Engineer: The target is anaerobic dimethyl sulfoxide reductase chain B, from Clostridia.

Target sequence: MINMKIFLFQVDRCLGCRSCELACKNEYHLGERQLFRRVQEIERQTTQGLVVYYLSLACNHCEHPECFRVCPNRTYRKRRDGVVLHETGRCDGCGRCVQACPYGAPQYDEHKGKVDKCNLCYSRVDAGLLPVCVEACPVGALHLVTAGEAILADSVQEVPGFPEPHLTGPSIRFILSGPFKIMLKKTTN

Starting binder: GSPLEEKVMRLLDRLLERFPGDEEIKRTFKKEVRRLVRNEEVARKVEKIHKEFLKKFGDREMSVKDFLRLQARVIKAYLKVINQ

Predicted complex (target, then binder):
Amino acid sequence: MINMKIFLFQVDRCLGCRSCELACKNEYHLGERQLFRRVQEIERQTTQGLVVYYLSLACNHCEHPECFRVCPNRTYRKRRDGVVLHETGRCDGCGRCVQACPYGAPQYDEHKGKVDKCNLCYSRVDAGLLPVCVEACPVGALHLVTAGEAILADSVQEVPGFPEPHLTGPSIRFILSGPFKIMLKKTTN
Amino acid sequence: GSPLEEKVMRLLDRLLERFPGDEEIKRTFKKEVRRLVRNEEVARKVEKIHKEFLKKFGDREMSVKDFLRLQARVIKAYLKVINQ
């Protein structure tokens, strides 16, 4: 198995501070309306009361990416380590990938007339550094790990508020605890 | 709130004047700090952190990295108190 690197998100640790968003925005000089990484507040009624939690999401570097499938200029490629990259130089800004991605990861840049998205901070990662979103998290909720490490950590592929993963095979995994595990107790058939 | 809470928030407002960044993230952080400093021990620690940063920067602008360090210091101070 290739040493595929993925995000692992610990739902129970995230405070919703959005440090990860700001770090990413600063690193990639994103415009006012662009966010490669976004923190979403999720509110769910459970048998034990109202539960509020946060999801920090970006491109999920999918196994079967819709952005790759729909691009007429073939600007996307998937590296052997699993990173899905966008070659903005050949992008004409048509927006098909923006509409096709179930996670809203591709972002239109109005100033360049092109699309862009999270690239796993591959330049940093290739140099042995962490993605800036991981580095910025003050509570250790967001990690970059191998897929094998995530599975050994008893992570899951689904959490309420995250689109169903079966279409694209997103690489992100989640760690849940306490009341959040109740939401996933249904058995798989 | 308390006089200490109000002092912490005034110090934060002064710090945020030195940070030209996203107004929404500033608003989020202010809201969080106000919530966290309801605990008096947290408020005293955060007061010290705000004063330290004001002294360090004086009239200079805070970078995004400086703001992220401030956030991290505040949040970690809170965690330290509640995990006792």

Analyst: Every structure and binding outcome here is a computed prediction rather than a measurement.

Engineer: Does Asp22→His give the binder better predicted affinity than it starts with?

Analyst: Yes, better predicted affinity, so this becomes the working design. The loop residue goes from grazing target Lys25 to grazing target Leu22. Such faint contacts don't explain the gain.

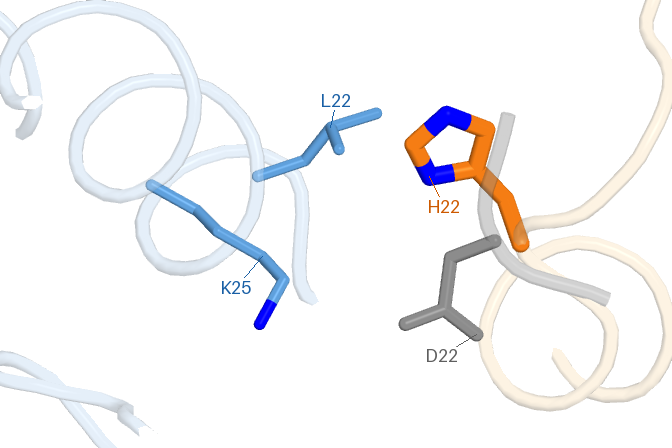
Asp22→His near target Leu22 and Lys25, with the old side chain gray, the new one orange and target residues blue. Here and below, any dashes link polar atoms that lie close in one sampled model; some don't hold up in repeat predictions, and the text doesn't count them.

Engineer: True or false: Gln71→Lys would outperform the working design in predicted binding.

Analyst: False, it is predicted to underperform, so Gln71 stays. In helix 4, either residue hydrogen-bonds to target Ser19 and the Cys17 backbone, and lysine also rests against Cys17. However, binder Glu24 loses its salt bridge to target Arg18, and binder Thr28 loses its hydrogen bond and packing there, which may explain the drop.

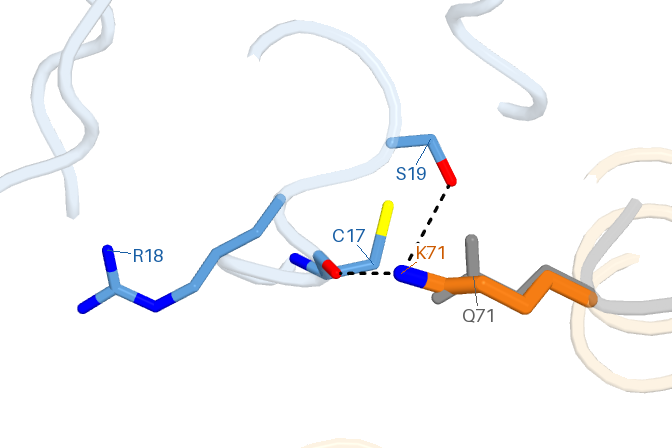
Gln71→Lys with target Cys17, Arg18 and Ser19.

Engineer: Give a verdict on Ile25→Val: tighter, looser or the same?

Analyst: Looser, as modelled. Isoleucine in helix 2 lies against target Arg18 and Leu22, while valine, one carbon smaller, only brushes Leu22. It probably lacks the reach, and Ile25 stays.

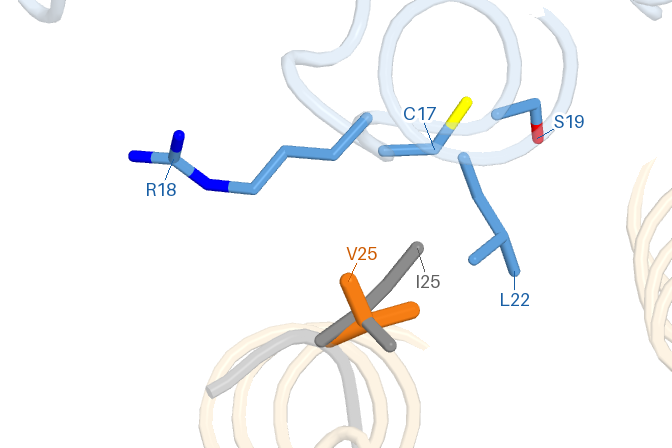
Ile25→Val with target Cys17, Arg18, Ser19 and Leu22.

Engineer: Do His22→Arg and Leu68→Phe together improve affinity?

Analyst: No, predicted affinity is far poorer, and neither is kept. In the working design, His22 grazes target Leu22, and Leu68 in helix 4 nestles against target Ser19, Leu22 and Ala23. The variant cannot be placed reliably on the target. A phenyl ring might crowd that helix, but this round can't separate the swaps.

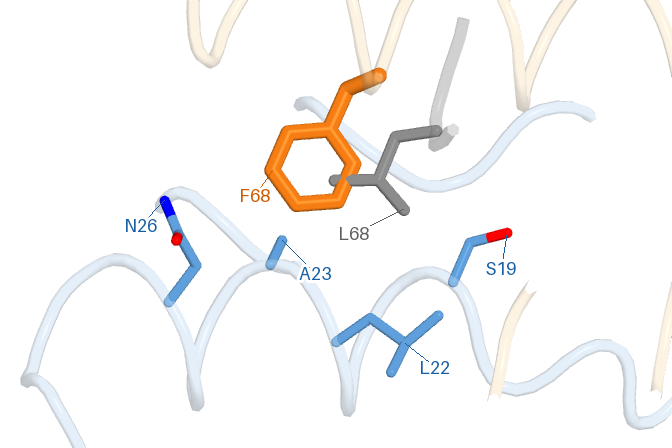
Leu68→Phe with target Ser19, Leu22, Ala23 and Asn26.

Engineer: True or false: Ile25→Tyr with Gln71→Lys would beat the working design.

Analyst: True, the pair is predicted to bind better, and both carry forward. Tyrosine keeps the contacts with target Arg18 and Leu22, extends to target Glu21 and Lys25, and hydrogen-bonds to Glu21. Binder Lys71 has the same hydrogen-bond partners as glutamine. Since lysine alone does worse, the gain probably comes from tyrosine's broader coverage.

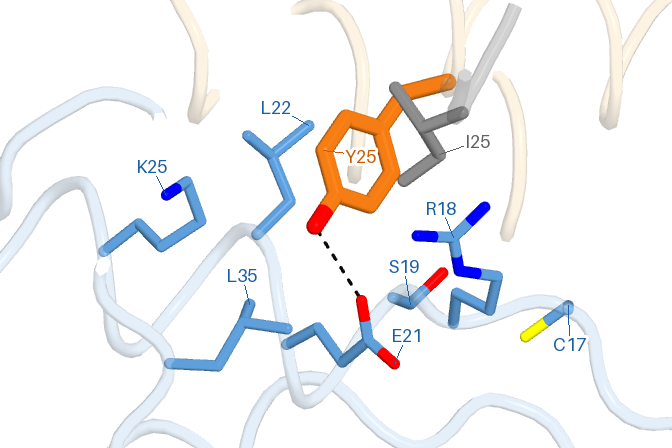
Ile25→Tyr with target Cys17, Arg18, Ser19, Glu21, Leu22 and Lys25.

Engineer: What is the verdict on Phe67→Lys with Lys71→Ala?

Analyst: Far looser in the prediction, so both are dropped. Phe67, in helix 4, gives up its packing against target Leu22, and Lys71 its hydrogen bonds to target Cys17 and Ser19. Neither replacement holds a stable contact, and the binder shifts position. A charge may be unwelcome beside leucine, though either swap could contribute.

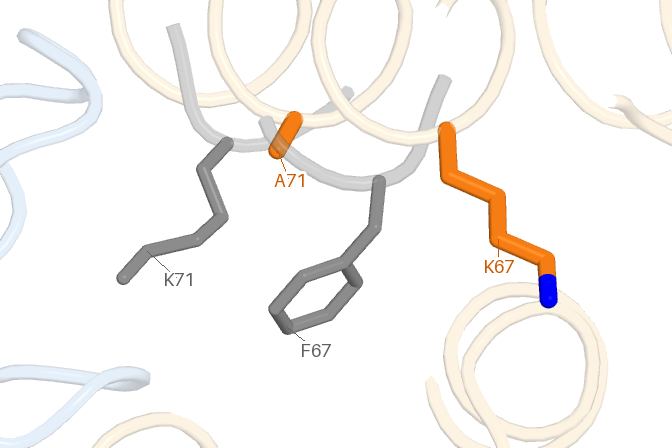
Phe67→Lys and Lys71→Ala, with the old binder overlaid on the new pose and no target residue near enough to draw.

Engineer: Does Glu32→Leu give better affinity than the working design has?

Analyst: Yes, better computed affinity, and Leu32 is kept. Both side chains reach from helix 2 to target Cys17. Cysteine is fairly nonpolar, so leucine plausibly suits it better than a carboxylate, which is costly to shield from water.

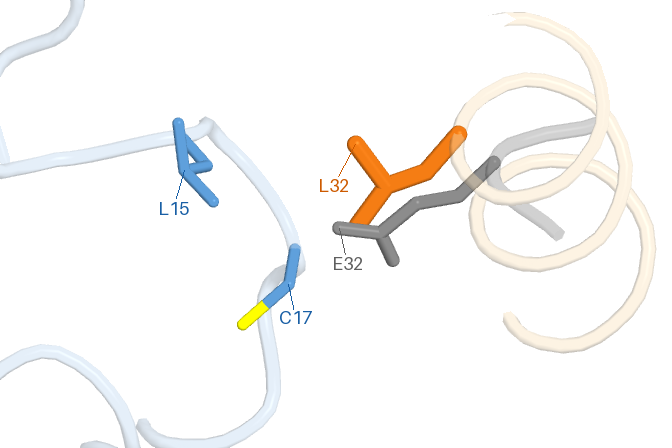
Glu32→Leu with target Leu15 and Cys17.

Engineer: True or false: Ile75→Asn would bind the target better.

Analyst: False, it is expected to bind worse, so Ile75 stays. Isoleucine in helix 4 spans target Cys17 and Pro138, whereas asparagine keeps only Pro138. Binder Thr28 also loses Cys17, although binder Lys71 gains packing against target Ser19. A polar amide seems a poor match for this nonpolar patch.

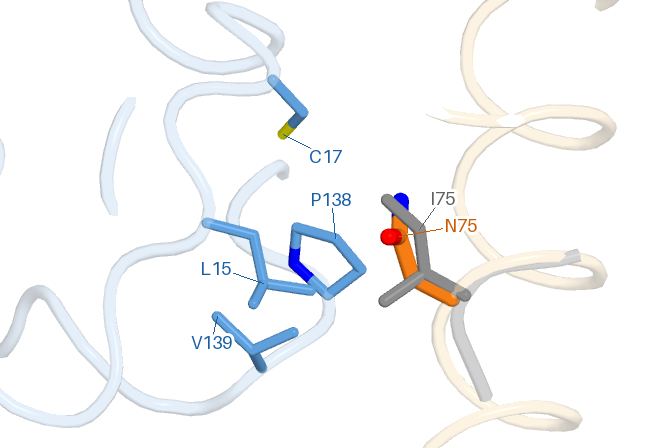
Ile75→Asn with target Leu15, Cys17, Pro138 and Val139.

Engineer: Is Lys71→Ser tighter, looser or the same?

Analyst: About the same in predicted binding, and Lys71 remains. Serine loses the hydrogen bonds to target Cys17 and Ser19 and merely skims Ser19. That suggests those bonds add little net strength.

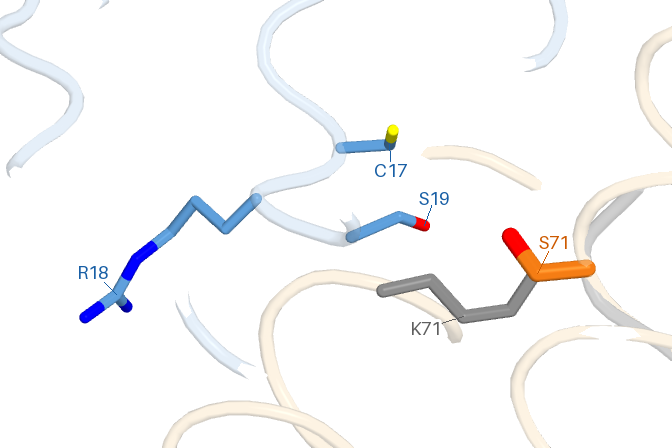
Lys71→Ser with target Cys17, Arg18 and Ser19.

Engineer: Do Glu24→Tyr and Lys71→Asn raise affinity?

Analyst: No, modelled affinity is about equal, and neither is adopted. In helix 2, tyrosine still lies against target Arg18 but trades the salt bridge for a hydrogen bond, while binder Thr28 loses its own bond to Arg18. Asn71 only grazes target Cys17 and Ser19. These polar links appear dispensable, though the swaps could offset each other.

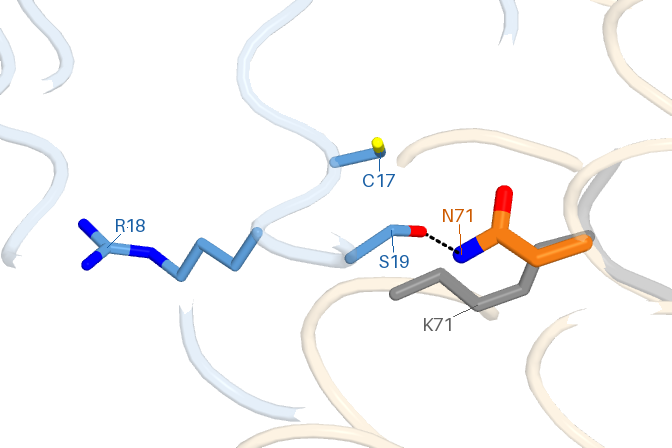
Lys71→Asn with target Cys17, Arg18 and Ser19.

Engineer: True or false: Tyr25→Phe would outperform the working design.

Analyst: False, the two are predicted to tie, so Tyr25 stays. Phenylalanine still covers target Arg18, Glu21, Leu22 and Lys25. The hydrogen bond to Glu21 goes, as does binder Thr28's contact with target Cys17. The ring apparently matters more than the hydroxyl.

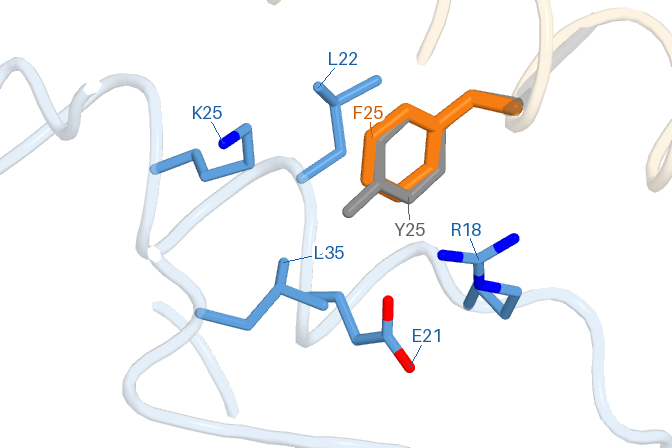
Tyr25→Phe with target Arg18, Glu21, Leu22, Lys25 and Leu35.

Engineer: And your verdict on Phe67→Ile?

Analyst: Much the same computed binding, and Phe67 is retained. Isoleucine hardly reaches target Leu22, which the ring rests against. Close packing here seems optional, at least with a hydrophobic replacement.

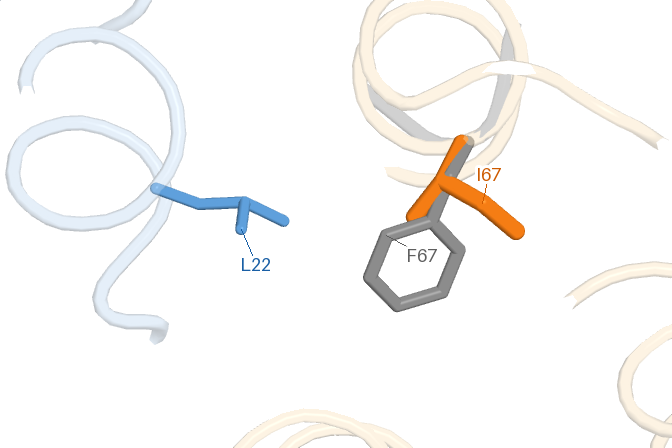
Phe67→Ile with target Leu22.

Engineer: Does Glu24→Asp improve affinity?

Analyst: No, predicted affinity is about equal, so Glu24 stays. The shorter aspartate keeps the salt bridge to target Arg18 but no longer packs along it, suggesting that this packing contributes little.

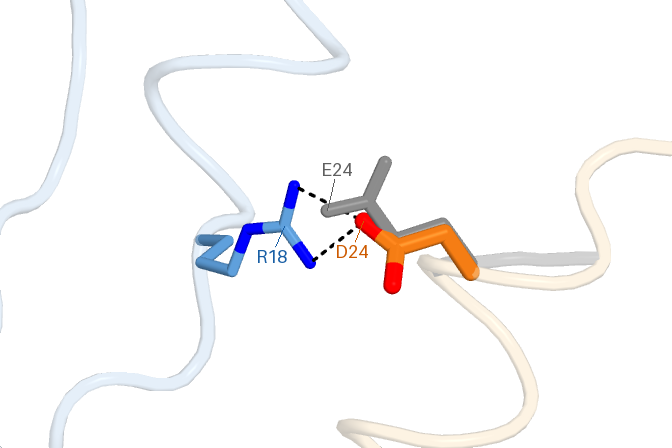
Glu24→Asp with target Arg18.

Engineer: True or false: Val64→Phe would come out ahead.

Analyst: False, its modelled binding falls behind, and Val64 stays. Valine in helix 4 fits against target Leu22 and Asn26, and phenylalanine adds Ala23. But binder Leu68 loses target Leu22, binder Thr28 loses target Cys17, and binder Lys71 loses its bond to target Ser19. The extra bulk probably disturbs the surrounding fit.

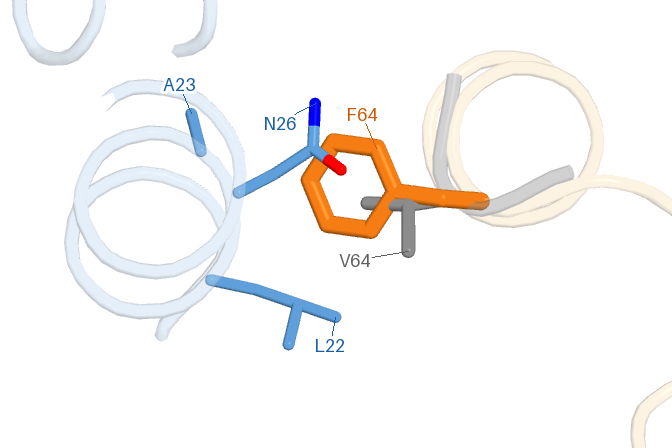
Val64→Phe with target Leu22, Ala23 and Asn26.

Engineer: Tighter, looser or the same for Tyr25→Val with Leu79→Glu?

Analyst: Looser by prediction, and neither is kept. Valine only brushes target Arg18 and Leu22, giving up Glu21 and Lys25, and binder Thr28 loses target Cys17. In helix 4, Glu79 keeps leucine's contact with target Val139 and adds a salt bridge to target Arg13. Losing the ring is a plausible cause, given the earlier valine round, but Glu79's effect isn't isolated.

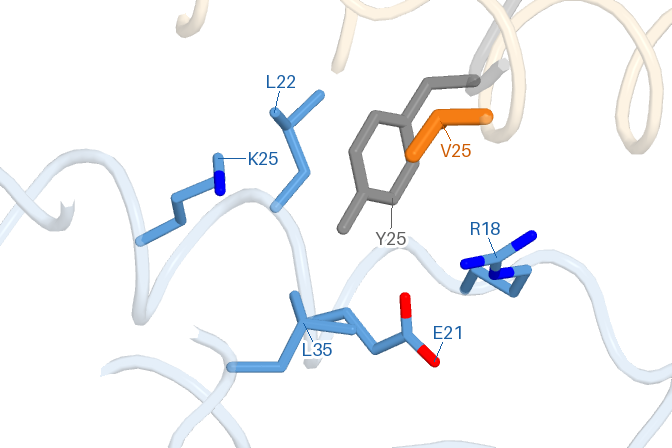
Tyr25→Val with target Arg18, Glu21, Leu22, Lys25 and Leu35.

Engineer: Which design ranks best overall?

Analyst: The one carrying Asp22→His, Ile25→Tyr, Glu32→Leu and Gln71→Lys. It is predicted to bind far better than the start, with a confidently modelled interface.

Final binder: GSPLEEKVMRLLDRLLERFPGHEEYKRTFKKLVRRLVRNEEVARKVEKIHKEFLKKFGDREMSVKDFLRLKARVIKAYLKVINQ

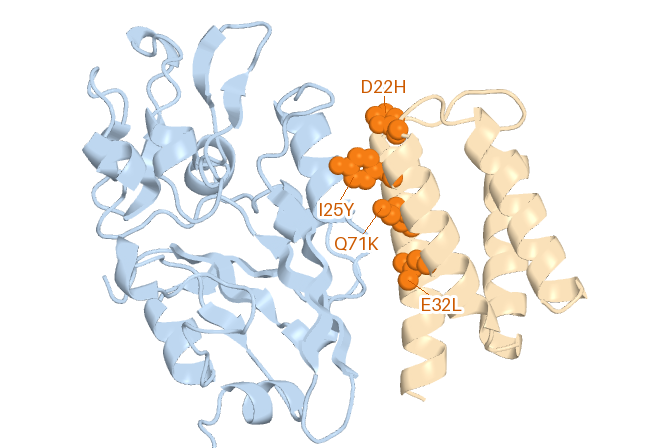
The final complex, with the target pale blue, the binder pale orange and side chains that differ from the start as orange spheres.

Engineer: What does this target want from a binder?

Analyst: The predictions favor well-fitted nonpolar packing from helices 2 and 4. That means an aromatic ring at binder position 25, across target Arg18, Glu21, Leu22 and Lys25, and hydrophobic residues like Leu32 and Ile75 around target Cys17. They favor compact Val64 against the target's helix. Binder Leu68 meets that helix too, and Leu79 meets target Val139, though neither is varied alone. Histidine is preferred over aspartate at binder position 22, for unclear reasons.

There is more latitude elsewhere. Either acid serves at binder position 24, opposite target Arg18, phenylalanine or isoleucine at 67, and lysine or serine at 71, although lysine trails glutamine there when position 25 is isoleucine. The predictions argue against valine at 25, a bulky ring at 64 and a polar amide at 75, and strongly against pairing Arg22 with Phe68 or Lys67 with Ala71.